Engineering a nanobody against a DUF3303 domain-containing protein

The target was a DUF3303 domain-containing protein from Cytophagales, possibly a single domain of it: MDLHTFKQLHQTEQGIRLAQAGHHLADRAEHGCRLQLFAFGDFYAEVWRLVGEERVLFINPFQNPAQLQPWLEAVQLPGEWA

The binder was a nanobody (VHH) of 120 residues, which began as: EVQLVESGGGLVQPGGSLTLSCAASGSISSIRLLAWYRQAPGKKRELVAGIVNGEEIFYMDSVKGRFTISRDNAKNSVYLQMNSLRAEDTAVYYCAALETDDDSDLTFYWGQGTLVTVSS

Modelled complex:
């Protein structure tokens, strides 16, 4: 499934597809949210959640490598992040 | 190029109420999150409440039951009704918007902030 097709899915279906075939790569915190990065096919997906909740706020699928920068920086390592 | 302007801050006694407003300019059709944050002196900025995809509302536990977020789409505005205010609610309150462009790039926009002081 390519990025365009994935973007057309309802958010509930996006979550199901990531749970079935996505590869969890990392976690980080941003602006009071917990983010999970998945690899899925030839693109990535960020899952945004409230800290301490299972509820998904939204899913941001992307291919632009500039969006990987926060995941690659030392700032995403363990520390004082909310 | 979303611009956000907060208003409604002021001095209020404990137990009092205050309504904050945030007027957005520019297109908000691609906004994934409209939220209020706050920053108390010497502390990190923290999330307070938000509206996801223009539909789903959430509150952080520290304000649940006391604060109410709402939106007026015709006025392109978001509001924070704050009731039962406590000294620990003293902070600069910021309106924030998270925009996703056509390529799924994310941009956070921040207002300049409005000060809320809760003191006896």
């Amino acid at each position: 499934m390519d990025l365009h097709t994935f973007k057309q899915l309802h958010q509930t279906e996006q979550g199901i597809r990531l749970a079935q075939a996505g590869h969890h790569l990392a976690d980080r915190a941003e602006h009071g949210c917990r983010l999970q990065l998945f690899a899925f096919g030839d693109f990535y997906a960020e899952v945004w959640r409230l800290v301490g909740e299972e509820r998904v706020l939204f899913i941001n699928p992307f291919q632009n490598p500039a969006q990987l920068q926060p995941w690659l920086e030392a700032v995403q390592l363990p520390g004082e992040w909310a | 190029e979303v611009q956000l302007v907060e208003s409604g801050g002021g001095l209020v006694q404990p137990g009092g109420s205050l309504t904050l407003s945030c007027a957005a300019s520019g297109s908000i059709s691609s906004i994934r999150l409209l939220a209020w944050y706050r920053q108390a002196p010497g502390k990190k900025r923290e999330l307070v409440a938000g509206i996801v995809n223009g539909e789903e509302i959430f509150y952080m536990d520290s304000v649940k039951g006391r604060f109410t977020i709402s939106r007026d789409n015709a006025k392109n505005s978001v509001y924070l009704q704050m009731n039962s205010l406590r000294a620990e609610d003293t902070a600069v309150y910021y309106c924030a918007a998270l925009e996703t462009d056509d390529d799924s790039d994310l941009t956070f926009y921040w207002g300049q902030g409005t000060l809320v002081t809760v003191s006896s």

Residues are numbered sequentially along each chain, not by an antibody scheme. All structures and binding outcomes here were computed, and none was measured.

The site lay mainly on the target's strands, where W48, L50, L57 and F58 offered a hydrophobic surface. The binder covered it with R32 in CDR1, V52 and F58 in CDR2, framework M60, and L98, L106 and F108 in CDR3. Binder Y37, F108 and W110 gathered around the target loop residue H31, while binder S104 and D105 reached target Q67 in a helix. Each mutant was made from, and compared with, the best design so far, called the reference.

1. The binder edits R32F and L98I were together predicted to be severely damaging. In the reference, binder R32 lay against target F58 and hydrogen-bonded to the backbone of target I59, while binder L98 touched target W48 and F58. Phenylalanine cannot form that side-chain bond, and isoleucine branches closer to the backbone than leucine. The mutant could not be placed reliably, however, so neither change could be blamed.

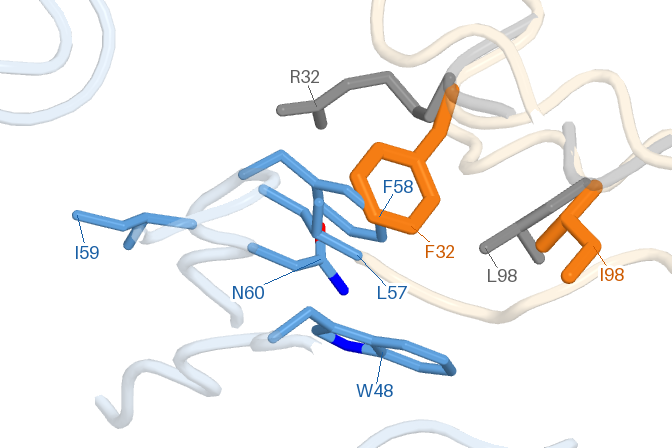
R32F and L98I overlaid on the reference pose near target W48, F58 and I59, with old side chains gray, new ones orange and target residues blue. In every panel, a dashed line is a polar contact in that particular model; the text goes by what most predictions agree on, which may be fewer bonds.

2. F108T was predicted to be tolerated, with no clear gain or loss. Binder F108 had touched target H31 and W48, and the smaller threonine reached only H31. Elsewhere, binder N53 gained a hydrogen bond to target Q11, which may have offset the lost packing. The starting design remained the reference.

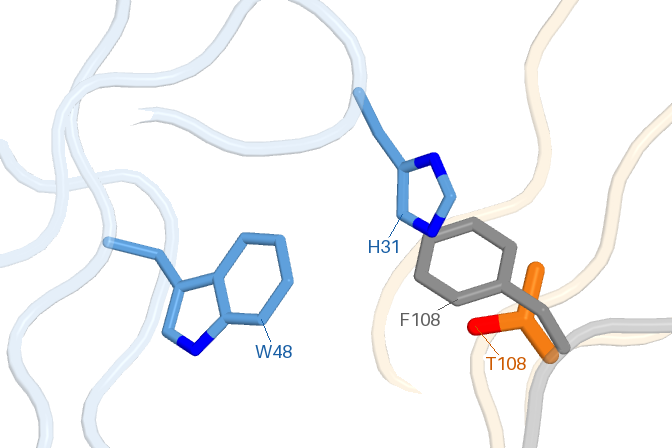
F108T beside target H31 and W48.

3. Combining R32L, N53F and F58Y was expected to reduce affinity sharply. Binder N53 had only grazed target Q11 and F58, whereas binder F58 rested on target L50 and L57. The edits enlarged two CDR2 side chains and removed the arginine that bonded to target I59. No dependable model of the complex emerged to show which change mattered.

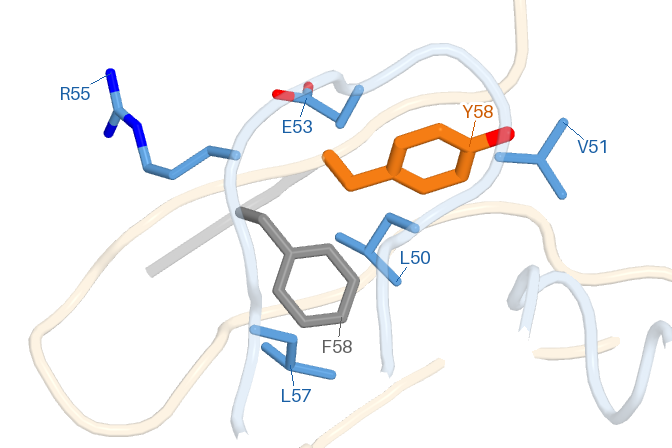
Binder F58Y among target L50, V51, E53, R55 and L57.

4. A mutant carrying V52L, D103G and L106G was predicted to be highly damaging. Binder V52 had contacted target L57 and F58, binder L106 had covered target W48 and N60, and binder D103 had brushed target Q67. Two glycines could have stripped packing from CDR3 and loosened it, but the mutant's position was too uncertain to confirm this.

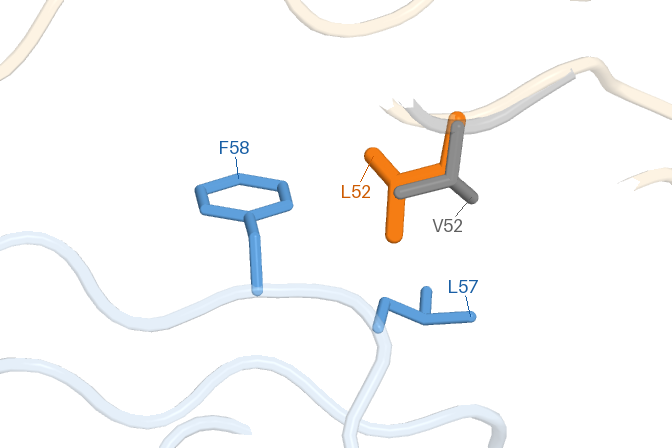
V52L overlaid on the reference pose, with target L57 and F58.

5. I57T, S104G and D105I were jointly expected to enhance affinity, and this mutant became the reference. Binder I105 lay against target A66 as well as Q67, which the aspartate had already touched. Binder G104 kept the backbone hydrogen bond to target N60 but gave up serine's contacts with target P61, F62 and Q67. Binder residue 57 stayed at the fringe of target R55. Broader nonpolar contact with the helix is a plausible explanation, although no edit was tested alone.

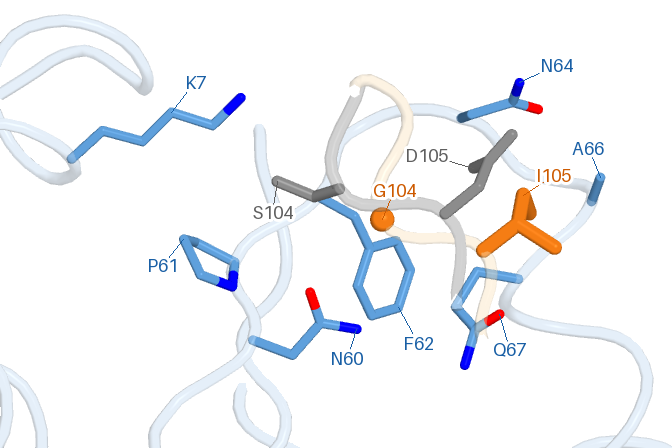
S104G and D105I near target N60, P61, F62, A66 and Q67.

6. With D102S, predicted affinity was essentially unchanged. Both aspartate and serine made only glancing contact with target K7, suggesting that the negative charge contributed little despite the nearby lysine. The edit was not kept.

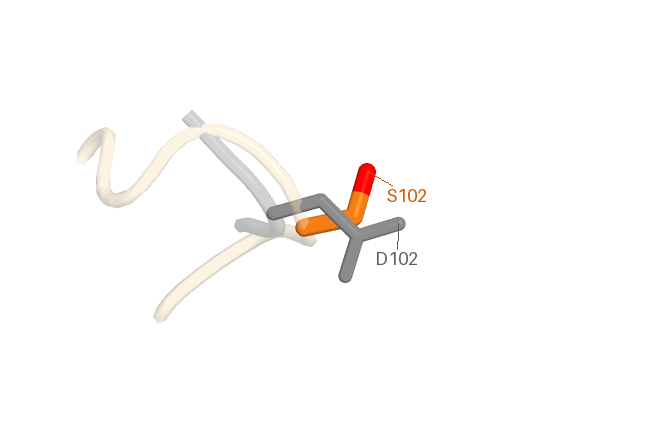
D102S, with no target residue close enough to be drawn.

7. The pair R32W and T57Q was expected to reduce affinity greatly. Binder T57 had scarcely met target R55, while binder R32 engaged target F58 and the I59 backbone. A rigid indole may have fitted poorly where the flexible arginine lay, but without a trustworthy pose or separate edits this remained conjecture.

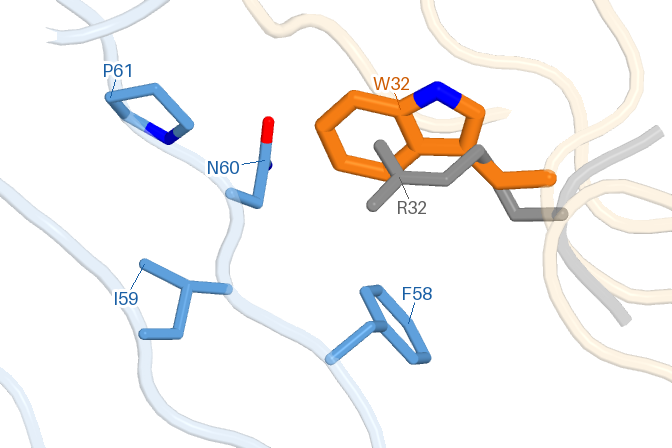
R32W beside target F58, I59, N60 and P61.

8. Together, G104Y and L106K were predicted to be damaging, even though they added contacts. Binder Y104 kept glycine's backbone bond to target N60, added one to Q67, and lay against K7, N60 and P61. Binder T57 gained a backbone bond to target R55. Binder K106 touched target W48 as leucine had and formed salt bridges with target E30 and E46, but it also approached the positive target R28. That repulsion, or the cost of taking a charge out of water, may have outweighed the gains.

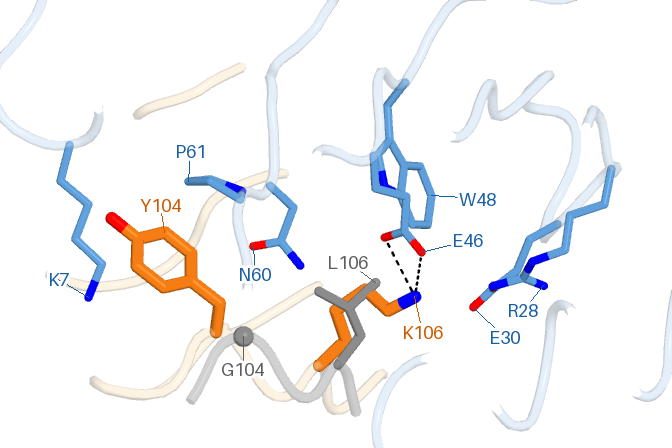
L106K and G104Y among target K7, R28, E30, E46, W48 and N60.

9. On its own, V52L was expected to reduce affinity. Valine had touched both target L57 and F58, whereas leucine kept only L57, and binder L98 lost its contact with target W48. The longer side chain probably disturbed the fit against the strands, a reminder that two similarly hydrophobic residues can differ usefully in shape.

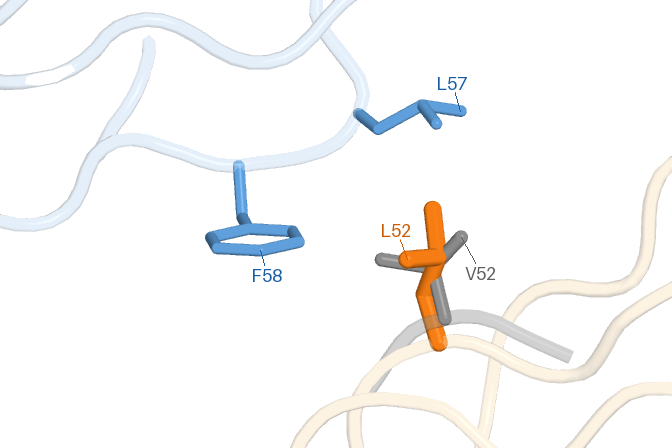
V52L against target L57 and F58.

10. I31V with L98V was predicted to be tolerated, but brought no advantage and was not carried forward. Binder residue 31 had no consistent target contact in either form. Shortening binder L98 lost target W48 and left only a faint touch on target F58. Binder L106 now met that phenylalanine, perhaps compensating.

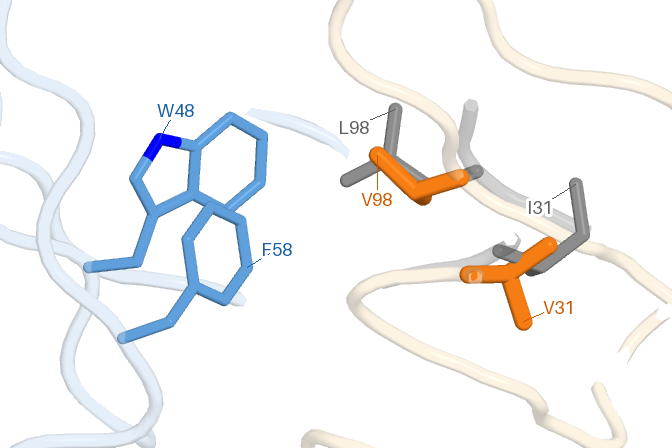
L98V and I31V, shown with target W48 and F58.

11. Reduced affinity was expected from F58L combined with I105V. At binder position 58, leucine kept target L57 but lost L50, which binder L47 picked up. Binder V105 kept target Q67 but no longer reached A66. Each smaller side chain thus gave up a packing partner, and either loss could have been responsible.

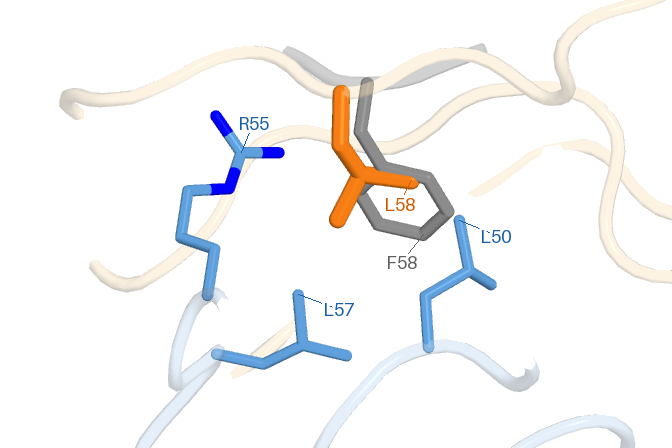
Binder F58L near target L50, R55 and L57.

12. F108Y was predicted to be neutral, leaving the reference as it was. The tyrosine retained target H31 and both touched and hydrogen-bonded to target E30, but it lost phenylalanine's contact with target W48. One interaction appeared to have been traded for another of similar worth.

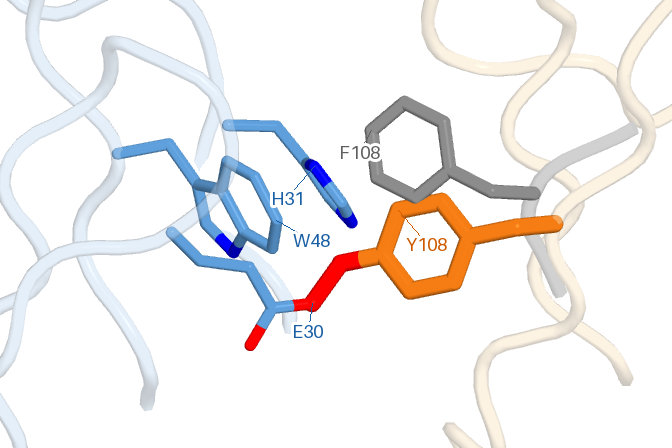
F108Y with target E30, H31 and W48.

13. F108W was predicted to be advantageous and entered the reference. Tryptophan preserved phenylalanine's packing against target H31 and W48 while adding a hydrogen bond to target E30. Its indole offers both a broad face and an NH donor, which probably let it combine interactions that the other residues tried here supplied only in part.

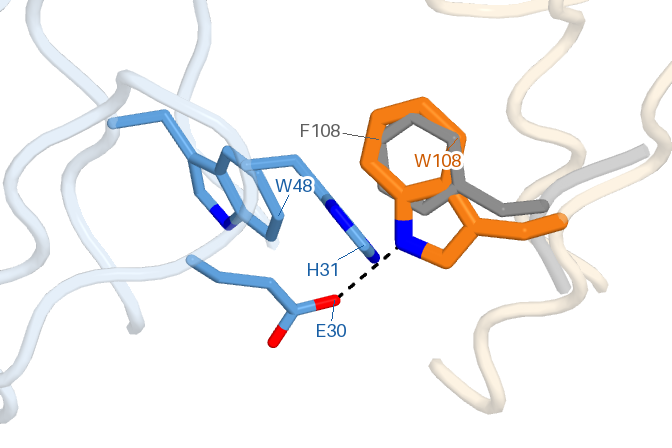
F108W with target E30, H31 and W48.

14. R32I and T100R together were expected to enhance affinity, and both were carried forward. In the latest reference, binder R32 touched target F58 without its earlier bond to I59, and isoleucine preserved that packing. Binder T100 had hardly reached target N60, whereas R100 hydrogen-bonded to the target I59 backbone. Binder D103 also gained a bond to target N64, and binder L106 exchanged packing on target Q67 for N60. The edits may have divided the work, one supplying nonpolar contact and the other a donor.

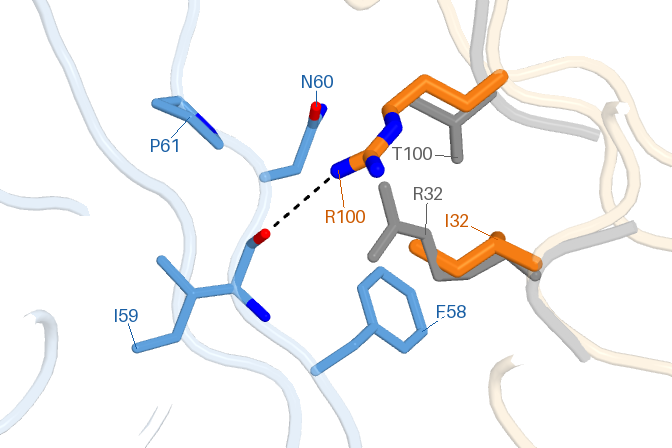
T100R and R32I beside target F58, I59, N60 and P61.

15. F58M and R100L were predicted to be strongly damaging as a pair. Binder M58 still reached target L50 and L57, but binder L100 merely lay against target N60, with no bond to I59. Binder V52 lost target F58 and binder D103 lost target N64, although binder L47 and L106 gained contacts with target L50 and F58, respectively. Removing the arginine may have unsettled CDR3, though losing the aromatic ring could also have mattered.

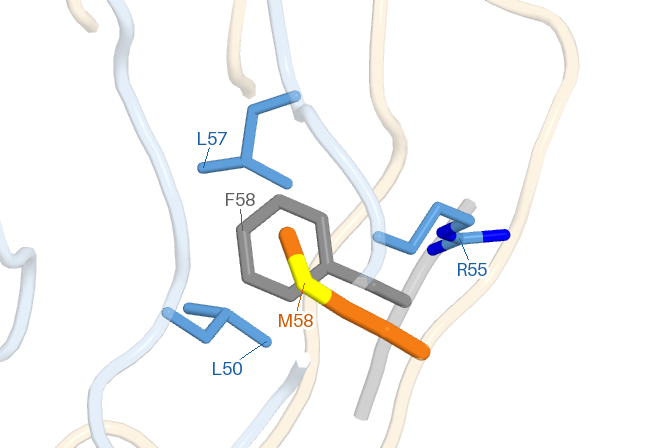
Binder F58M near target L50, R55 and L57.

16. A large reduction in affinity was expected for F58H, R100K and D103G together. The more polar binder H58 kept target L57 but lost L50. Binder K100 touched target N60 without bonding to I59, so a positive charge did not reproduce arginine's contact in this mutant. Binder G103 and I105 both lost target N64, binder V52 lost target F58, and a backbone bond to target Q67 passed from binder L106 to G104. The losses were too widespread to assign to one edit.

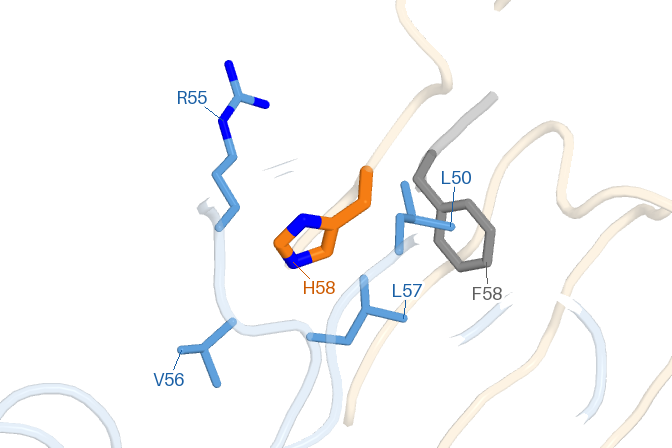
Binder F58H near target L50, R55, V56 and L57.

17. The combination of F58Y, G104L and L106H was predicted to be severely damaging. The binder shifted on the target, and its Y58 left target L57, touching L50 and E53 and bonding to the V51 backbone. Binder L104 met target K7 but lost the bond to N60, and binder H106 retained only target W48. Binder R100 gained target F58 as binder V52 lost it, and binder D103 parted from target N64. The new contacts apparently could not replace those of the original pose.

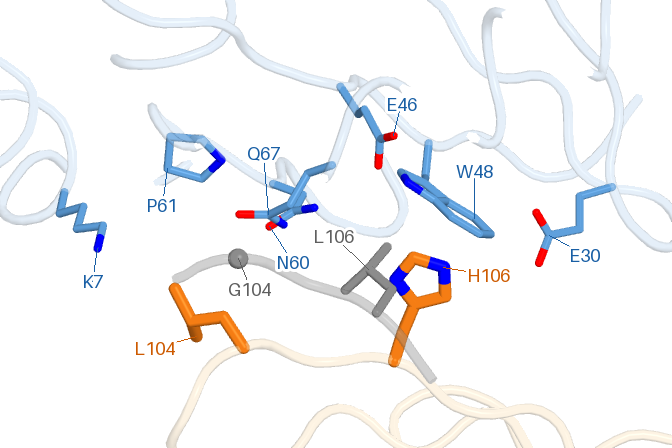
L106H and G104L among target K7, W48, N60 and Q67.

The best design overall was mutant 14, which carried R32I, I57T, T100R, S104G, D105I and F108W. Its interface was modelled with confidence, and it was predicted to bind far better than the starting nanobody.

Its sequence was: EVQLVESGGGLVQPGGSLTLSCAASGSISSIILLAWYRQAPGKKRELVAGIVNGEETFYMDSVKGRFTISRDNAKNSVYLQMNSLRAEDTAVYYCAALERDDDGILTWYWGQGTLVTVSS

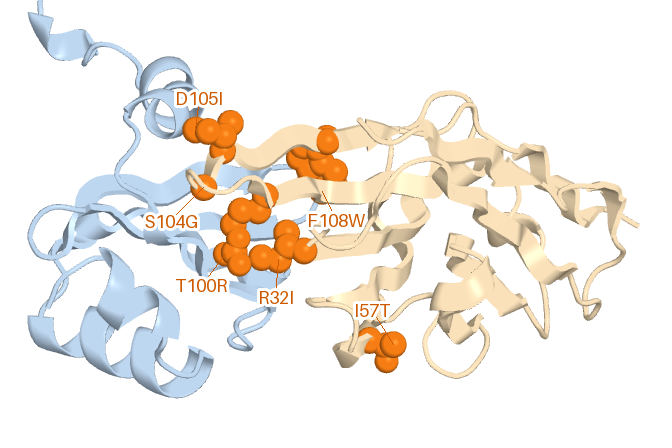
The whole final complex, with the target pale blue, the binder pale orange and side chains that differ from the start as orange spheres.

For this target, the predictions favored close hydrophobic coverage of W48, L50, L57 and F58, supplied by binder I32, V52, F58, L98 and L106. Valine was preferred to leucine at binder position 52, whereas position 98 accepted a smaller residue. Around target H31, the favored design kept binder Y37 and W110 and placed tryptophan at 108, where it could touch target W48 and bond to E30. That was the only predicted gain traced to a single edit.

Along target I59 to Q67, the predictions favored a mixture of hydrogen bonds and packing. Binder R100 bonded to the target I59 backbone, D103 to target N64 and the G104 backbone to target N60, while binder I105 covered target A66 and Q67.

The predictions disfavored mutants that replaced binder F58, R100 or L106, put an aromatic residue at 32, or put a bulky one at 104. These warnings all came from combined edits, so they are less certain than the one against V52L. Extra contacts, even salt bridges, did not ensure a predicted gain, and the clearest advantage came from adding a hydrogen bond while keeping the existing packing.